# Side-chain substitutions in a minibinder against SsrA-binding protein

The target was SsrA-binding protein from Katanobacteria, possibly a single domain of it. The site centred on strands bearing aromatic and aliphatic side chains, bordered by more polar loops and helices.

Target sequence: MLLVKNRRARYDYEILDTYTAGVVLYGYEVKSVREGNVNFEGAFVQVIGGEAFAVNLQIGRYSHQSQQYNEKEARRTRKLLLNKKEVLRLAQSTSLKGHFAIPLALILQHNLVKLELGVARSKKKYQKKQVLVERQVERDLQRARKAL

Starting minibinder, 69 residues: PTLEELQWSLMERFFRNGGHFSDEDLAEFKIIEAMYKDYMKEYGKRIGEPEVFSIYFMYTFLAKRAAQQ

Co-folded model of the target and the binder:
Amino acid sequence: MLLVKNRRARYDYEILDTYTAGVVLYGYEVKSVREGNVNFEGAFVQVIGGEAFAVNLQIGRYSHQSQQYNEKEARRTRKLLLNKKEVLRLAQSTSLKGHFAIPLALILQHNLVKLELGVARSKKKYQKKQVLVERQVERDLQRARKAL
Amino acid sequence: PTLEELQWSLMERFFRNGGHFSDEDLAEFKIIEAMYKDYMKEYGKRIGEPEVFSIYFMYTFLAKRAAQQ
């Protein structure tokens, strides 16, 4: 059952492949999603360290939630539940130039909230390479792995 | 504006523009890159914390897309 849809996604991008991922939400977040209080603007899905994450996905205030809502927690990074084959395929797909992953919808499946996500391609076709920021990103990843 | 706010704003513009950075956006990314470097010098050892992870995830996305343009 569709709970909320990213309306701009299919207008702005070519969607090449889709996945359905588990996502762990707080009870008040589930209520907000059921109200359709989700903002997909700037949200993306990224695989790092063999795990998939939904980043910058905003789940707003549930209408009867007053004092517990934390604005910082609205856009918290959320780990996605995909099998290993799916994570590997997603990582490979998003490694291609001009490809990235975005959330498409939040759905209810077997009484669980799931995130539909898609591999998207920019409709604008500029391809100029260069600049390896990999050195800095690799150092940051090494720090992350040590902290985990 | 904080580094996180700048990253969010640039992310939103990227997606609104069909997955593309304008020349102005690319110039703003250079500012974000400098701020990210300084941020990670100070907070990089705390990367397990949610805020630091968020900064890291957004930066890696933005940097890859900027490099591809």

All structures and outcomes here were computed predictions, with none measured experimentally. The binder met the site mainly through helices 1 and 3. Each candidate was built on, and compared with, the best design so far, called the reference.

## 1. p.Phe14Met

The substitution p.Phe14Met, in helix 1, ranked far lower than the starting design. Phe14 had rested against the target's Phe100, and the variant could not be placed reliably. A flexible thioether was probably a poor replacement for ring-to-ring packing.

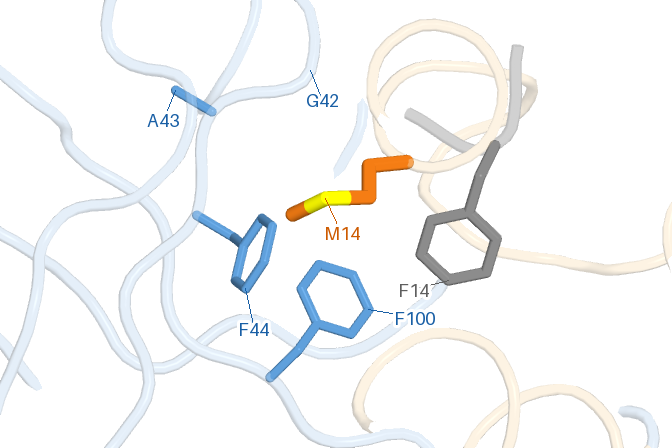
p.Phe14Met overlaid on the earlier pose near target Phe44 and Phe100, with the old side chain gray, the new one orange and target residues blue. Throughout, dashed lines are the polar contacts of just the one model drawn; the text counts only contacts that most of the models share.

## 2. p.Gly18Met

Placing p.Gly18Met in the loop after helix 1 left the ranking about level. Glycine's backbone hydrogen bond to target Ser122 gave way to glancing contacts around target Asp12, Tyr13 and Ser122. The reference kept glycine.

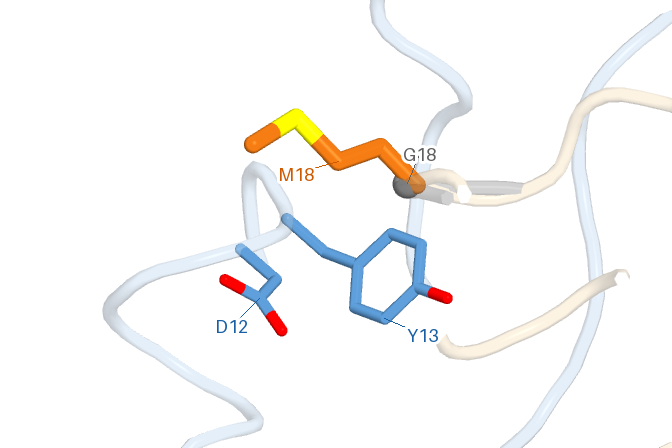
p.Gly18Met beside target Asp12 and Tyr13.

## 3. p.Trp8Asp

With p.Trp8Asp in helix 1, the candidate ranked about the same and was not kept. Tryptophan had lain against target Asn56 and Arg75, which aspartate hardly reached. The large ring apparently contributed little.

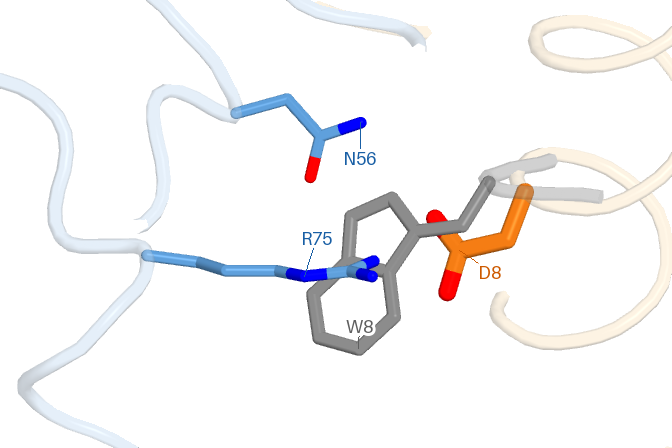
p.Trp8Asp beside target Asn56 and Arg75.

## 4. p.Phe15Trp

The helix 1 substitution p.Phe15Trp ranked much lower. Phe15 had nestled among target Tyr13, Gly42, Ala43, Phe44, Phe100 and Ile102, with a backbone hydrogen bond to Tyr13. No dependable complex emerged with tryptophan, suggesting that its double ring was too large for this pocket.

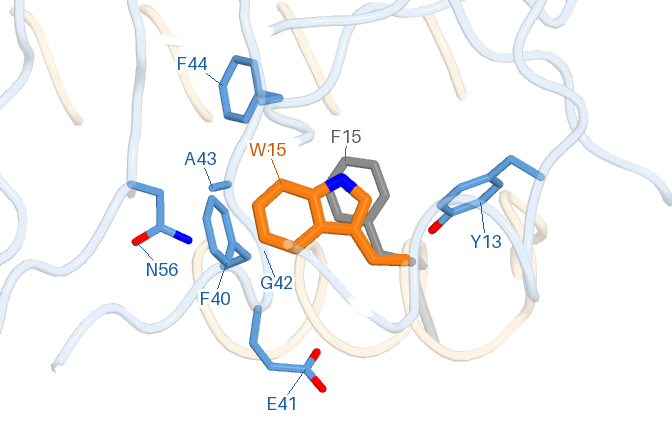
p.Phe15Trp overlaid on the earlier pose among target Tyr13, Gly42, Ala43 and Phe44.

## 5. p.Trp8Arg

The candidate carrying p.Trp8Arg ranked higher and became the reference. Arginine preserved the packing against target Asn56 and Arg75 and added a hydrogen bond to Asn56. Its long stem and polar tip seemed to suit this spot, despite the nearby positive charge of Arg75.

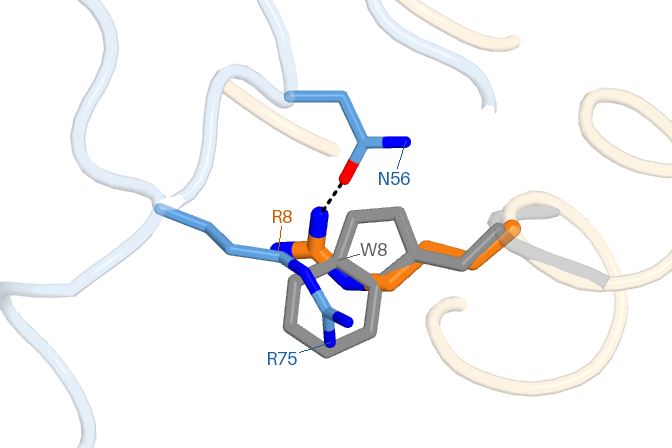
p.Trp8Arg beside target Asn56 and Arg75.

## 6. p.Met40His

In helix 2, p.Met40His made little difference to the ranking and was set aside. Neither residue touched the target consistently. Elsewhere, binder Phe57 lost its backbone hydrogen bond to target Gln46, at no evident cost.

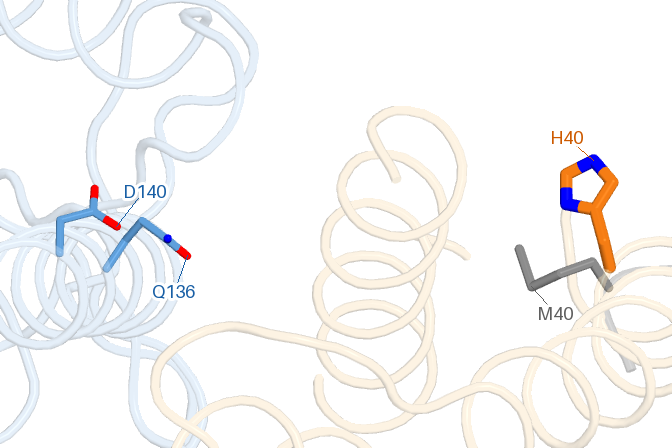
p.Met40His with target Gln136 and Asp140.

## 7. p.Arg65Asp

Introducing p.Arg65Asp into helix 3 sent the candidate far lower. Arginine had lain against target Phe100 and hydrogen-bonded to the backbone of target His99. The variant had no trustworthy pose, plausibly because a short, charged carboxylate could serve neither role.

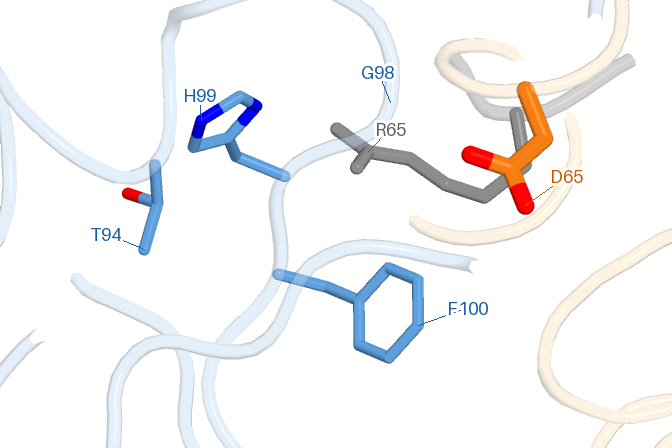
p.Arg65Asp overlaid on the earlier pose near target His99 and Phe100.

## 8. p.Met40Asn

The substitution p.Met40Asn ranked far lower. Met40 had made no lasting target contact, so the contacts did not explain why the variant's pose became uncertain. Asparagine is a poor helix former and may have unsettled helix 2 where histidine had not.

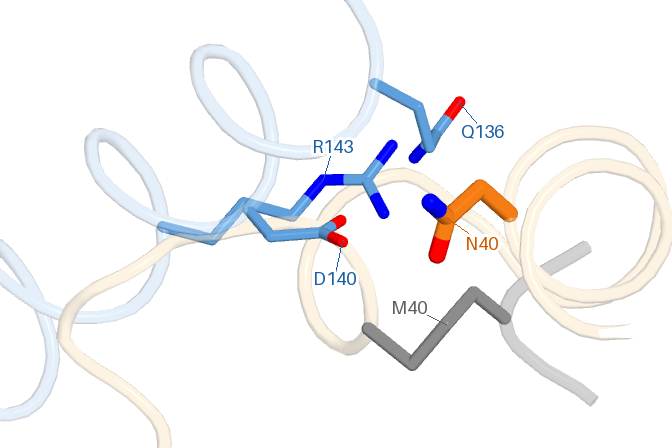
p.Met40Asn overlaid on the earlier pose with target Gln136, Asp140 and Arg143.

## 9. p.Phe15Leu

With p.Phe15Leu, the candidate ranked alongside the reference, which stayed unchanged. Leucine retained the backbone hydrogen bond and the packing with target Tyr13, Gly42 and Phe100, but lost Phe44 and Ile102. Meanwhile, binder Met11 reached target Gly42, and binder Gln68 gained a backbone hydrogen bond to target Lys97. The pocket seemed to accept a smaller hydrophobic residue more readily than a larger one.

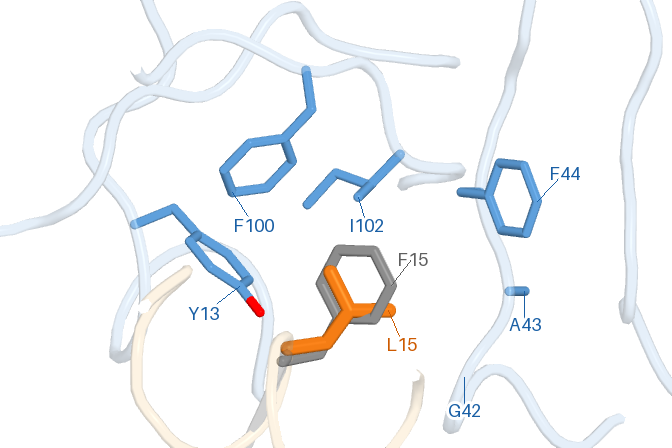
p.Phe15Leu among target Tyr13, Phe44, Phe100 and Ile102.

## 10. p.Tyr36His

The helix 2 substitution p.Tyr36His ranked much lower. The variant could not be positioned with confidence, although Tyr36 had no persistent target contact to lose. A role in the binder's own fold was one possible explanation.

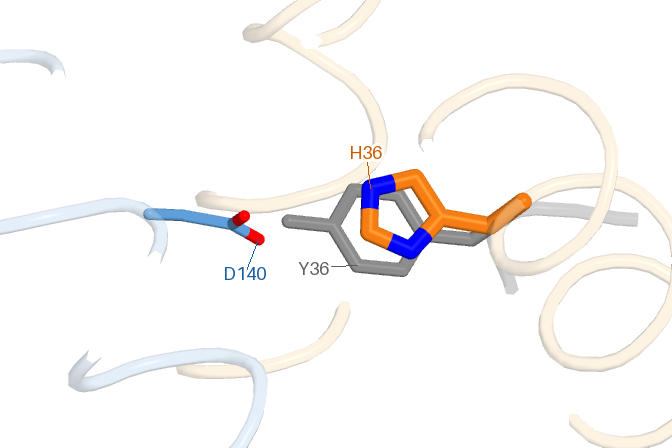
p.Tyr36His overlaid on the earlier pose with target Asp140.

## 11. p.Gly19Thr

Changing the loop after helix 1 with p.Gly19Thr gave a far lower rank. Gly19 had only brushed target Tyr13, Phe100 and Ser122, yet no reliable complex was predicted with threonine. Its branched side chain may have crowded the site or disfavored a turn that glycine allowed.

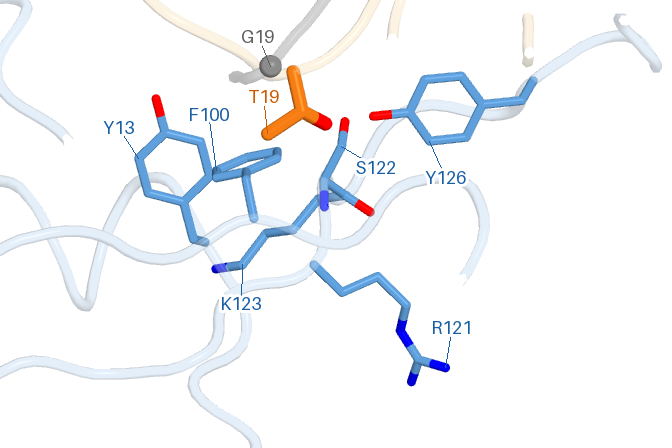
p.Gly19Thr overlaid on the earlier pose near target Tyr13, Phe100 and Ser122.

## 12. p.Gln68Asp

Near the end of helix 3, p.Gln68Asp ranked higher and joined p.Trp8Arg in the reference. Both glutamine and aspartate leaned on target Lys97 and hydrogen-bonded to the backbone of target Gly98. Hydrogen bonds from binder Phe57 to target Gln46 and binder Lys64 to target Thr94 disappeared, so the contacts did not account for the gain. Negative charge near Lys97 might have helped, though no salt bridge was modelled.

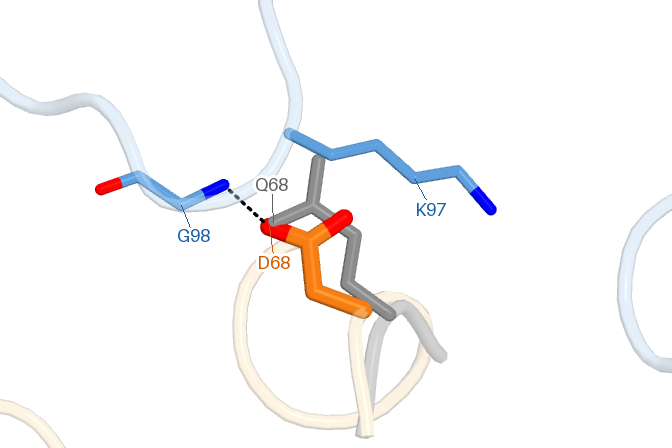
p.Gln68Asp near target Lys97 and Gly98, with the old binder overlaid on the new pose.

## 13. p.Phe57Leu and p.Arg65Met

Together, p.Phe57Leu and p.Arg65Met in helix 3 ranked far higher, and both were carried forward. Leu57 still covered target Ile48, Phe53 and Val55, though no longer Thr77. Met65 settled against target Phe100, which Arg65 had only grazed in the reference.

The binder's Phe53 also met the target's Phe53, while binder Ser54 and Lys64 gained hydrogen bonds to target Thr77 and the Thr94 backbone, respectively. The helix appeared better seated along this hydrophobic surface, but neither substitution could be credited alone.

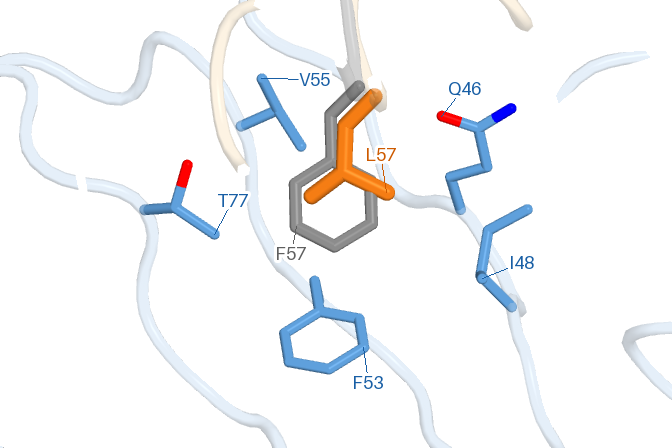
p.Phe57Leu among target Ile48, Phe53, Val55 and Thr77.

## 14. p.Lys64Glu

The charge reversal p.Lys64Glu, in helix 3, ranked lower. Lysine had rested on target Ser95 and hydrogen-bonded to the backbones of target Thr94, Leu96 and His99. Glutamate cannot donate to backbone carbonyls, a likely reason for the drop, and it merely skimmed target Gln46. Binder Thr60 also lost its hydrogen bond to Gln46, although binder Glu51 gained a salt bridge with target Lys72.

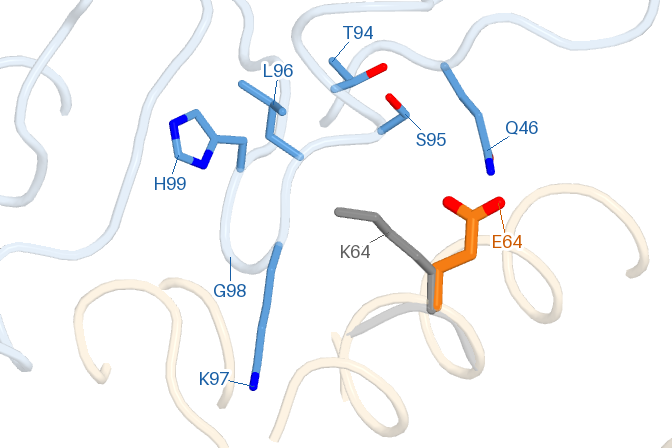
p.Lys64Glu near target Gln46, Thr94, Leu96 and His99.

## 15. p.Arg8Trp and p.Asp68Asn

Combining p.Arg8Trp with p.Asp68Asn left the rank essentially unchanged, and neither was kept. Trp8 lay against target Lys72 and Arg75 without arginine's bond to Asn56, and Asn68 held target Lys97 but lost Gly98. Binder Met58 and Lys64 also shed contacts.

New salt bridges, from binder Glu4 to target Lys72 and binder Glu12 to target Arg75, may have compensated. Arg8 and Asp68 therefore did not look indispensable in this version of the binder.

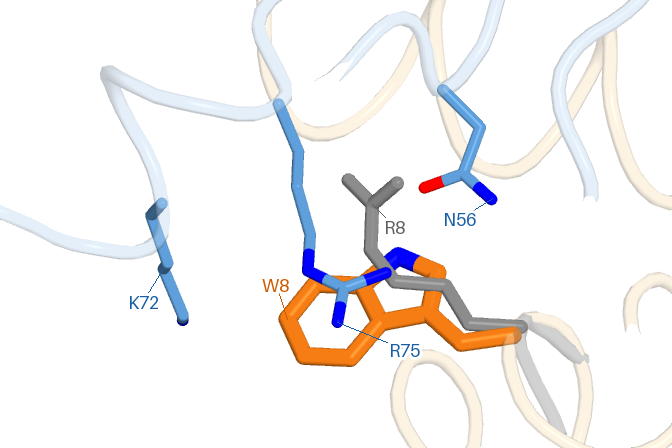
p.Arg8Trp near target Asn56, Lys72 and Arg75, with the old binder overlaid on the new pose.

## 16. p.Gly18Met

On the current reference, p.Gly18Met again ranked about level and was not adopted. This time methionine kept the backbone hydrogen bond to target Ser122 and rested against target Asp12. A nonpolar contact with an acidic residue presumably offered little.

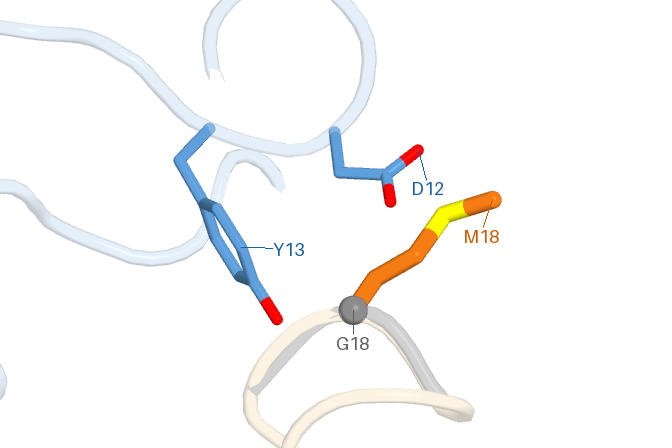
p.Gly18Met near target Asp12 and Tyr13, with the old binder overlaid on the new pose.

## 17. p.Met11Leu

In helix 1, p.Met11Leu ranked higher and entered the reference. Methionine had touched target Phe44 and Asn56, whereas leucine touched only Phe44, so no added contact explained the result. Being less flexible and a good helix former, leucine may have presented a better-ordered surface to that ring.

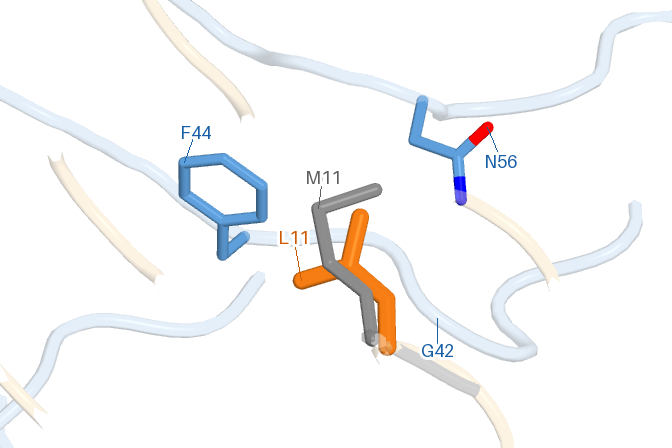
p.Met11Leu beside target Gly42, Phe44 and Asn56.

## 18. p.Met65Gln

The p.Met65Gln candidate ranked about equal to the reference, so methionine stayed. Glutamine maintained the packing on target Phe100 and added a hydrogen bond to the backbone of target His99. Considering arginine and aspartate too, reaching Phe100 seemed more important than being strictly nonpolar.

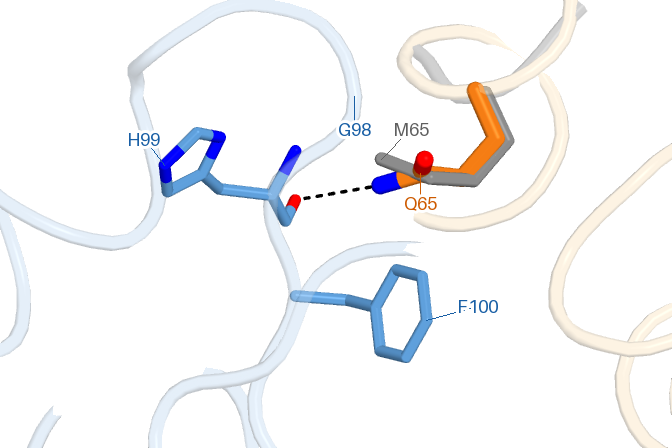
p.Met65Gln beside target Gly98, His99 and Phe100.

## The overall best design and what the predictions favored

Candidate 17 was the best overall: PTLEELQRSLLERFFRNGGHFSDEDLAEFKIIEAMYKDYMKEYGKRIGEPEVFSIYLMYTFLAKMAADQ

It carried p.Trp8Arg, p.Met11Leu, p.Phe57Leu, p.Arg65Met and p.Gln68Asp, ranked far higher than the start, and had a confidently predicted interface.

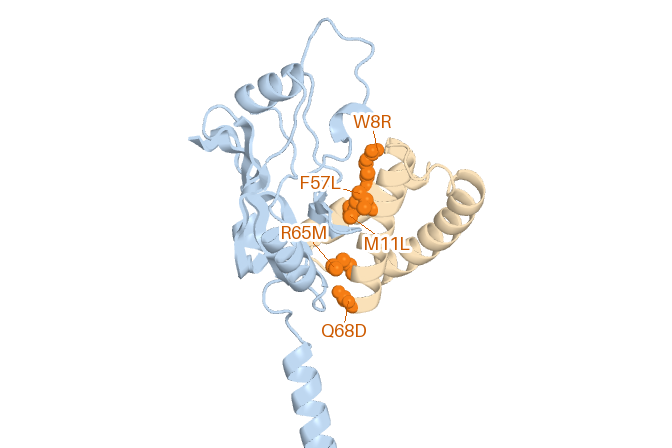
The whole final complex, with the target pale blue, the binder pale orange and side chains that differ from the start as orange spheres.

The predictions favored a hydrophobic centre over target Phe44 and Phe100. On the binder, that meant leucine at 11, phenylalanine at 14 and phenylalanine or leucine at 15, supported by Met58 and Phe61, which were never varied. Leucine at 57 covered target Ile48, Phe53 and Val55, and did well alongside a long, neutral methionine or glutamine at 65.

Around that centre, they favored hydrogen bonding, notably from lysine at 64 to the target's backbone. Arginine at 8 and aspartate at 68 each helped when introduced, but were later replaceable as a pair.

The predictions disfavored methionine at binder position 14, tryptophan at 15, glutamate at 64 and aspartate at 65. They also went strongly against threonine at 19, histidine at 36 and asparagine at 40, so positions with little or no target contact were not automatically free to change.